# Nanobody variants against levodione reductase

The target was levodione reductase from Streptomyces.

Target sequence: MVDAVVAAAVDAFGGIDVLVNNAGVMDSMSAPLDVTDAEWERVLRINLTAPFLLTRAVLPHLFAAGGGAVVNTASEAALRGSAAGTAYTVSKHGVLGLTRSLSVMYRDQGVRANAIVPGGTITGISTGLEIDREAHGPAVVGRYMVNMGRVSEAEEQAAVIVFLASDAASSINGVVLPVDNGWSAV

Starting nanobody, numbered sequentially along the chain: QLQLVESGGGLVQPGGSLRLSCEASGFIFILYAMYWYRQAPGKQRELVAFIRLLGRTGYADSVKGRFTISRDNAKNTVYLQMNSLRPEDTAIYYCVTSAIEDLRLLDYWGKGTPVTVSS

A model of the two together, with the target as the first chain:
Amino acid sequence: MVDAVVAAAVDAFGGIDVLVNNAGVMDSMSAPLDVTDAEWERVLRINLTAPFLLTRAVLPHLFAAGGGAVVNTASEAALRGSAAGTAYTVSKHGVLGLTRSLSVMYRDQGVRANAIVPGGTITGISTGLEIDREAHGPAVVGRYMVNMGRVSEAEEQAAVIVFLASDAASSINGVVLPVDNGWSAV
Amino acid sequence: QLQLVESGGGLVQPGGSLRLSCEASGFIFILYAMYWYRQAPGKQRELVAFIRLLGRTGYADSVKGRFTISRDNAKNTVYLQMNSLRPEDTAIYYCVTSAIEDLRLLDYWGKGTPVTVSS
Repeated sequence: MVDAVVAAAVDAFGGIDVLVNNAGVMDSMSAPLDVTDAEWERVLRINLTAPFLLTRAVLPHLFAAGGGAVVNTASEAALRGSAAGTAYTVSKHGVLGLTRSLSVMYRDQGVRANAIVPGGTITGISTGLEIDREAHGPAVVGRYMVNMGRVSEAEEQAAVIVFLASDAASSINGVVLPVDNGWSAV
Repeated sequence: QLQLVESGGGLVQPGGSLRLSCEASGFIFILYAMYWYRQAPGKQRELVAFIRLLGRTGYADSVKGRFTISRDNAKNTVYLQMNSLRPEDTAIYYCVTSAIEDLRLLDYWGKGTPVTVSS
């Protein structure tokens, strides 16, 4: 299934030299005791497993192109325990692991792999998720939201993704780059 | 929601020029490769030109040297400058982008803008 999707993309695009893994879902901000098996499995599947599967399928095409760039969208939750619920936090920490492994394993094949760490970002997408602000997880995380600062436009994040994918970033490999208006500095 | 709106088509004499535009909305334009396809009457849709998020371009052999694709990321717009037009360039021209959602390749097509090249 994944290999067929990648083959169709190669035919449509005339090859692949950049992969951007920018998909993700928020969790309910649940603390570990309150995370259901269903939430855990769904969040990890979409935020971590899917980027891995797509990356693995794309890698041979990056090699065929003589190298390329992978840019992964992580989150402030990849750096902190205080930015999201447990399932989301674990999934985004995992994205950093994927990024670092890619950069080390394939730098001799011309692959660069980097991650951005967005803070609060305006997406314009309604999630439909209801957050119980009286539950333990949201209550704990909510106390730290004062540190977030200005919320970014999605285009601010996209500009950094494009830079990291470009030849201007030729010596940048394995970086974890906060694009969070200083949230991770406090 | 994702929308692609083409304009700039019309009737032109052989040897003339047209500039097609495609205004995009409902997605983060700079992260997406953009494509022009065309479909002549009775023919299959064919790729004409593409421009990737980093500005790399490519062209079908039949239009190379005559057509130029470009993009203006500030205006969320992709262009196709068509010079030295020939009767065989007569087609409906479509603006296209693709995304992978839930591990599926999904194509998004505009409604098309007709171009007629005739003496």

All structures and binding outcomes described here were computed predictions, and none was measured experimentally.

## Trial 1: I30L, L103F, L105A

The model indicated that I30L, L103F and L105A greatly weakened the interface relative to the starting design, which remained the reference. Binder I30, in CDR1, had packed against target A158 and V162. In CDR3, L103 had grazed target A50 and L54, and L105 target V5. The variant could not be placed reliably, so no single edit could be blamed.

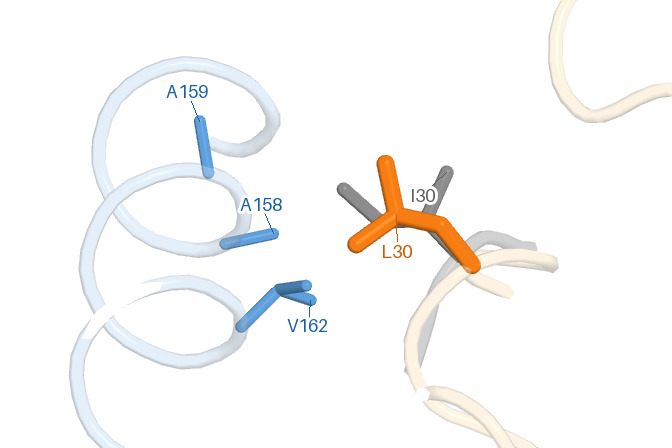
Binder edit I30L is shown near target A158, A159 and V162, with the old side chain gray, the new one orange and the target residues blue. In every panel, a dashed line is a polar contact in that particular model; the discussion ignores those that don't recur across predictions.

## Trial 2: R52N

With R52N, predicted affinity improved greatly over the reference. The CDR2 arginine had formed a salt bridge with target D17 and a hydrogen bond to the target backbone at G15, whereas asparagine only brushed D17. The lost contacts did not explain the gain, but fitting a long, charged side chain against this loop may have cost more than its bonds repaid. R52N was carried forward.

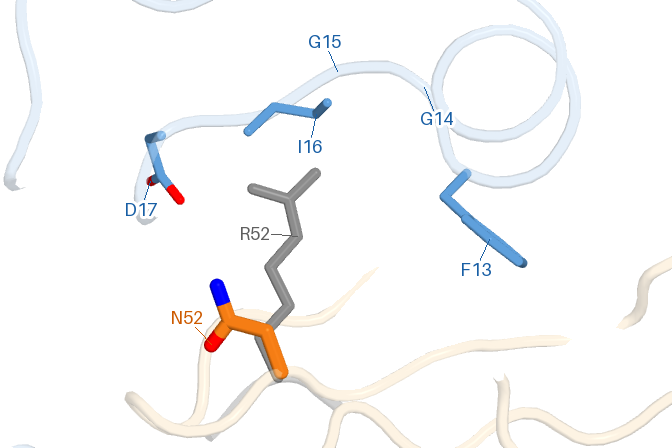
Binder edit R52N is shown with target F13, G14, G15, I16 and D17.

## Trial 3: A99E, E101R

The A99E and E101R variant was expected to bind more tightly than the reference. Neither CDR3 position made steady contact with the target before or after. The redistributed charge may have influenced loop shape or longer-range electrostatics, but the contacts offered no explanation. Both edits were kept.

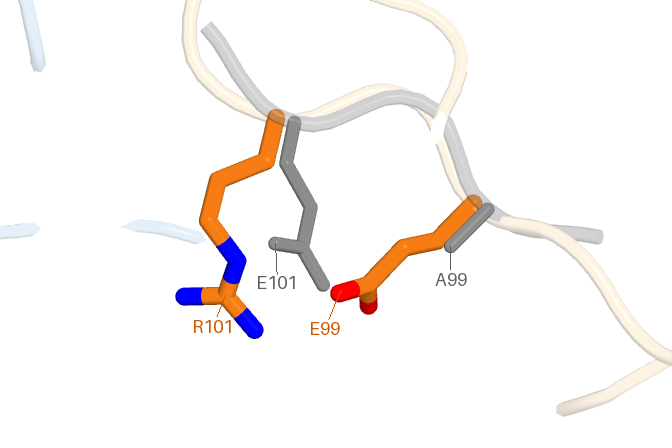
Binder edits E101R and A99E are shown, with no target residue close enough to be drawn.

## Trial 4: L53I, R56K, R104E

If L53I, R56K and R104E were made, the prediction ran, binding would probably stay about the same. Either isomer at binder position 53 rested on target V18. Lysine at 56 preserved the salt bridge to target D17, but lacked arginine's packing on that residue and its bridge to target D167. Binder position 104 had no steady partner in either form. The reference was unchanged.

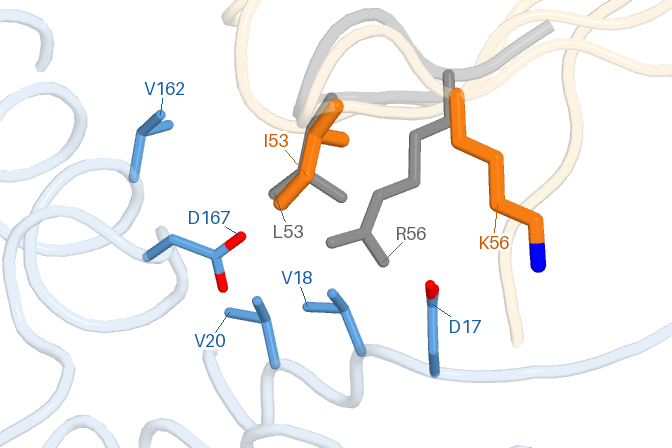
Binder edits L53I and R56K are shown with target D17, V18, V20, V162 and D167.

## Trial 5: R104E

The modelled interaction was essentially unaffected by R104E alone. Neither arginine nor glutamate engaged the target steadily, which probably explained why this CDR3 position tolerated a reversal of charge. The reference stayed as it was.

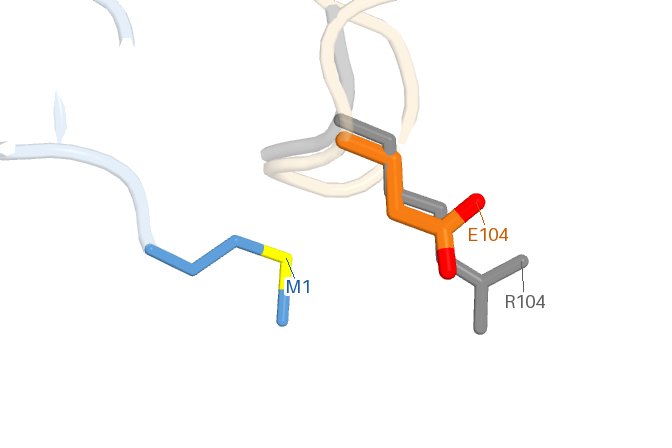
Binder edit R104E is shown with target M1.

## Trial 6: I28V, L31M, R56Y

According to the model, I28V, L31M and R56Y weakened the interface. Binder residue 28 moved its packing from target A154 to E155, while methionine at 31 kept target A158 and I161 and added N22. Tyrosine at 56 still lay against target D17 but, being uncharged, lost the salt bridges to D17 and D167. Binder Y35 also lost target F13. Any of these changes could have contributed, and the edits were dropped.

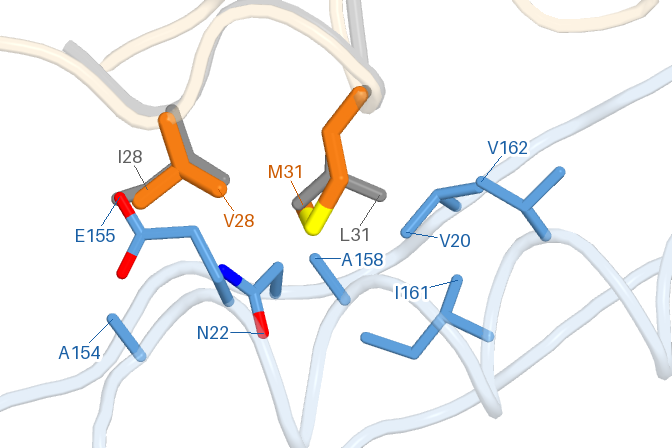
Binder edits L31M and I28V are shown with target V20, N22, A154, E155, A158, I161 and V162.

## Trial 7: L54F, L105K

With L54F and L105K, predicted affinity fell far below that of the reference. Binder L54 had nestled against target V18, A165 and S166, and binder L105 had lightly touched target V5. No dependable binding arrangement emerged for the variant. A ring might have crowded the first site, or a charge might have been unwelcome beside the valine. Neither edit was kept.

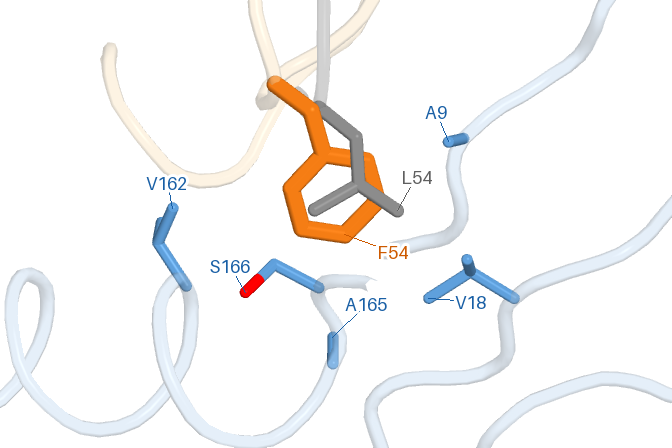
Binder edit L54F is shown with target A9, V18, V162, A165 and S166.

## Trial 8: L31F, D102W

The L31F and D102W variant was expected to bind far more weakly than the reference. Binder L31 had packed against the target helix at A158 and I161, while binder D102 had just reached target I46. Both edits added aromatic bulk, so crowding was plausible, but the modelled complex was too uncertain to show it. Both were discarded.

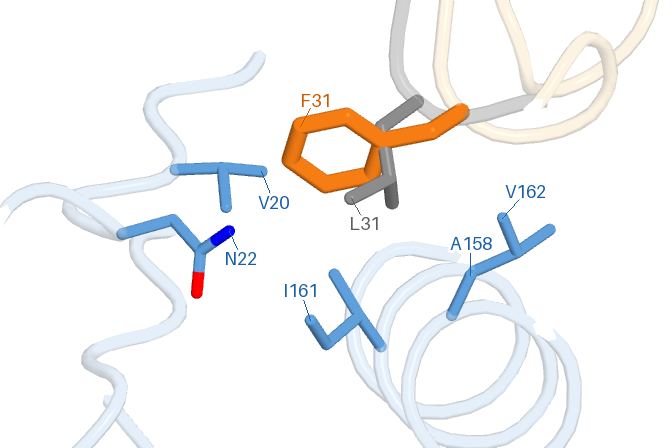
Binder edit L31F is shown with target V20, N22, A158, I161 and V162.

## Trial 9: I28V, L31D, I100L

Were I28V, L31D and I100L made, binding was predicted to be severely compromised. Binder I28 had contacted target A154, L31 target A158 and I161, and I100 target V5 and L54. The variant found no convincing position and was set aside. Aspartate was a natural suspect, since burying a carboxylate against nonpolar side chains is costly, but its effect was not isolated.

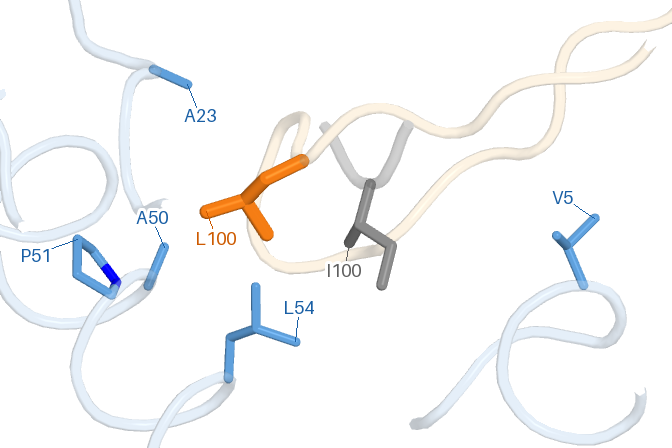
Binder edit I100L is shown with target V5, A23, A50, P51 and L54.

## Trial 10: I30D, F50R

The computed interaction suffered with I30D and F50R. Where binder I30 had packed against target A158 and V162, aspartate only skimmed V162. Binder position 50 exchanged a faint contact with target F13 for one with G15. Both edits replaced a hydrophobic group with a charge, and lost packing on the helix was a plausible cost. The reference stood.

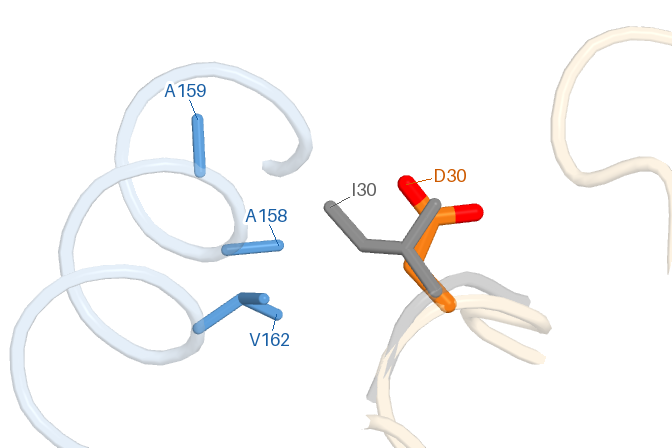
Binder edit I30D is shown with target A158, A159 and V162.

## Trial 11: I30S, A33V, N52R

The model showed I30S, A33V and N52R weakening the interface greatly. Serine at binder position 30 made only glancing contact with target A158 and V162, and position 33 had no steady contact before or after. Arginine at 52 regained its salt bridge with target D17 and hydrogen-bonded to the backbone of F13 and G15. The result agreed with trial 2, although thinner packing at 30 may also have mattered. None of the edits was kept.

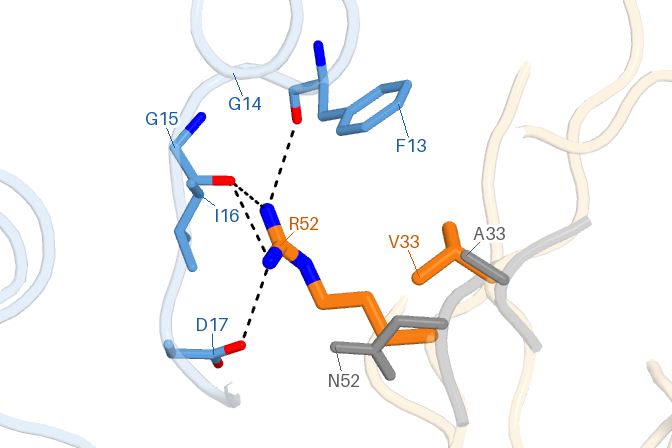
Binder edits N52R and A33V are shown with target F13, G14, G15, I16 and D17.

## Trial 12: N52Y

With N52Y, predicted affinity diminished sharply against the reference. Asparagine's light touch on target D17 gave way to hydrogen bonds with the target backbone at F13 and G15. Neutral tyrosine thus fared poorly where arginine had, suggesting that size mattered more than charge beside this loop. Binder N52 was retained.

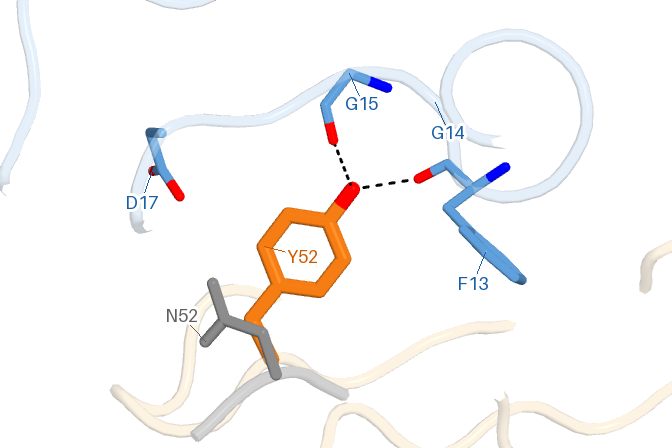
Binder edit N52Y is shown with target F13, G14, G15 and D17.

## Trial 13: L105I

The L105I variant was expected to bind more weakly than the reference. Leucine had only grazed target V5, whereas isoleucine packed against V6. The binder shifted, however, separating I28 from target A154, Y35 from target F13 and I100 from target V5. Branching nearer the backbone apparently gained local packing at the expense of the wider fit, and leucine was kept.

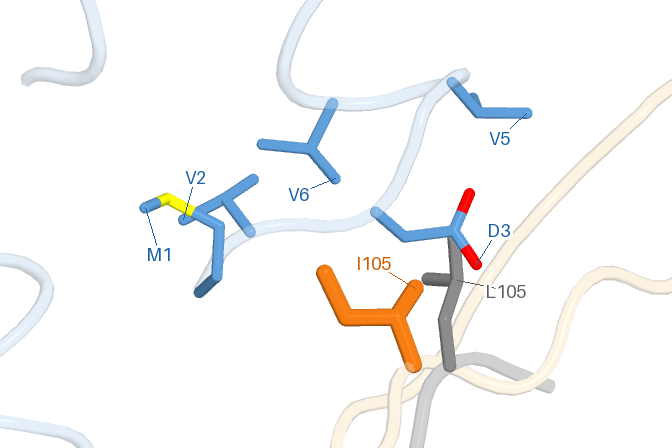
Binder edit L105I is shown with target M1, V2, D3, V5 and V6.

## Trial 14: L53I, R104E, D107E

If L53I, R104E and D107E were made together, binding was predicted to improve. Binder I53 packed against target V18 as leucine had, and binder positions 104 and 107 remained without steady partners, so these contacts did not explain the gain. Trial 4 had paired L53I and R104E with R56K to no net effect. Adding D107E, keeping R56 or both could have made the difference. All three edits entered the reference.

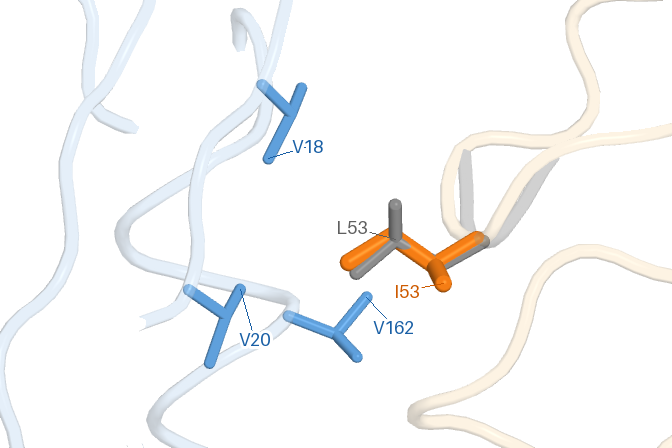
Binder edit L53I is shown with target V18, V20 and V162.

## Trial 15: L54Y

The predicted interaction suffered greatly with L54Y. Tyrosine kept leucine's contacts with target V18, A165 and S166, but the binder moved. Its Y37 gained a hydrogen bond to the backbone of target A12 and packing on F13, and its I53 reached target V162. The larger ring seemed to force a poorer overall fit despite these additions, and it was not adopted.

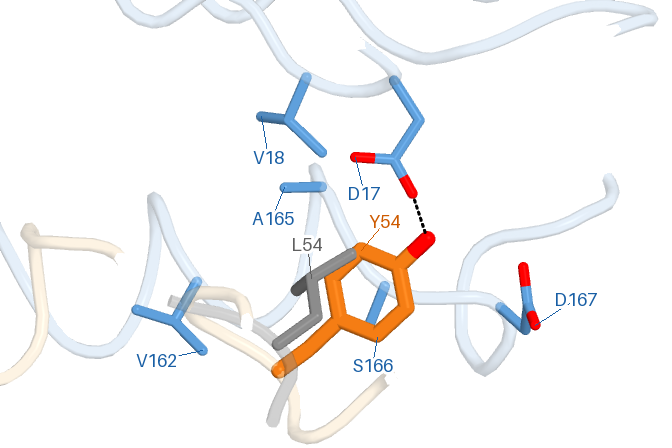
Binder edit L54Y is shown with target D17, V18, V162, A165, S166 and D167.

## Trial 16: R56K, L103F

In the model, R56K and L103F weakened the interface. Lysine maintained the salt bridge with target D17. Phenylalanine extended leucine's packing on target A50 to V2 and L53, and binder S98 gained contact with target F13. The broader contact did not account for the decline, which could not be assigned to either edit. The reference held.

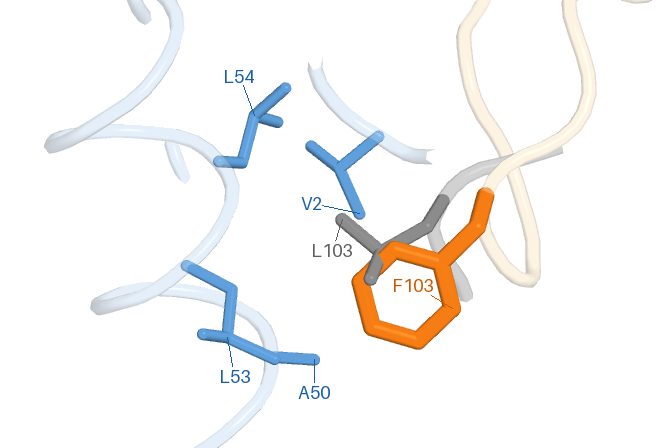
Binder edit L103F is shown with target V2, A50, L53 and L54.

## Trial 17: N52R, L103F

With N52R and L103F, computed affinity dropped far below that of the reference, in which binder N52 now hydrogen-bonded to target D17. Arginine again bridged to D17 and bonded to the backbone of F13 and G15, phenylalanine again met target V2, A50 and L53, and the binder shifted. The loss fitted the earlier evidence against large residues at 52, though L103F may have shared in it. Both edits were dropped.

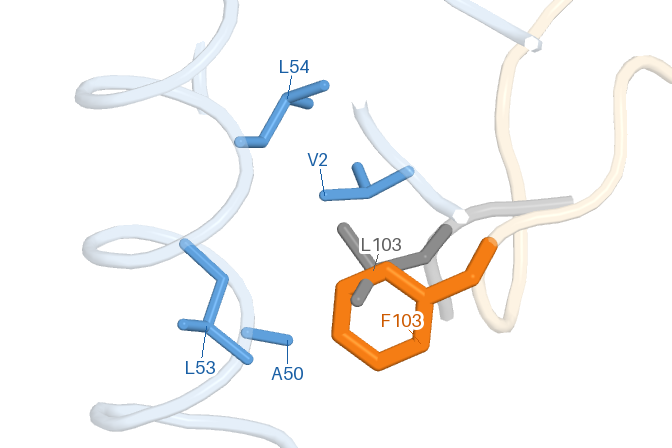
Binder edit L103F is shown in this variant with target V2, A50, L53 and L54.

## Trial 18: I53F

The I53F variant was expected to bind far more weakly than the reference. The ring reached beyond target V18 to V20, V162 and A165. Binder Y32 gained packing on target V6, and binder I100 a backbone hydrogen bond with target V5. In exchange, binder N52 lost its bond to target D17, binder L54 left target V18, and binder L103 left target A50. The added bulk apparently disrupted better interactions than it created, so isoleucine stayed.

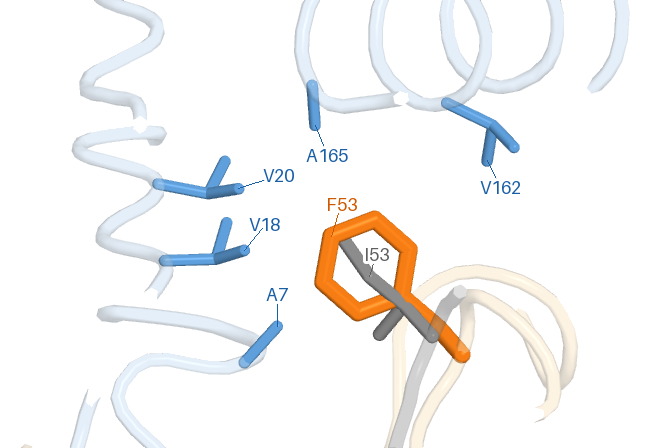
Binder edit I53F is shown with target A7, V18, V20, V162 and A165.

## What the predictions favored

The best design came from trial 14 and carried R52N, L53I, A99E, E101R, R104E and D107E. Its interface was modelled with confidence and predicted to be far better than that of the start.

Final sequence: QLQLVESGGGLVQPGGSLRLSCEASGFIFILYAMYWYRQAPGKQRELVAFINILGRTGYADSVKGRFTISRDNAKNTVYLQMNSLRPEDTAIYYCVTSEIRDLELLEYWGKGTPVTVSS

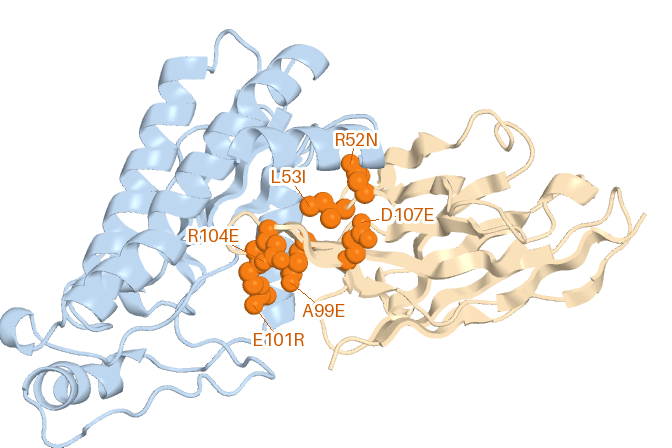
The whole final complex is shown with the target pale blue, the binder pale orange and the side chains that differ from the start as orange spheres.

The predictions favored medium-sized aliphatic side chains across a largely nonpolar site. In CDR1, I28, I30 and L31 covered the target helix at A154, A158, I161 and V162, with binder Y35 adding aromatic packing on target F13. In CDR2, I53 and L54 met target V18, the latter also reaching A165 and S166. In CDR3, I100 rested on target L54 and L103 on target A50, while leucine was preferred to isoleucine at 105. Target D17 was best served by a compact hydrogen-bonding asparagine at binder position 52 and a salt-bridging arginine at 56.

The clearest things to avoid in the binder were arginine or tyrosine at 52 and aromatic rings at 53 or 54, even when they added contacts. Polar residues at 30, aspartate or phenylalanine at 31, and phenylalanine at 103 also appeared in poorer variants, though only alongside other edits. The predictions accepted changes of charge best at CDR3 positions without steady target contact, and favored keeping the packing positions hydrophobic and modest in size.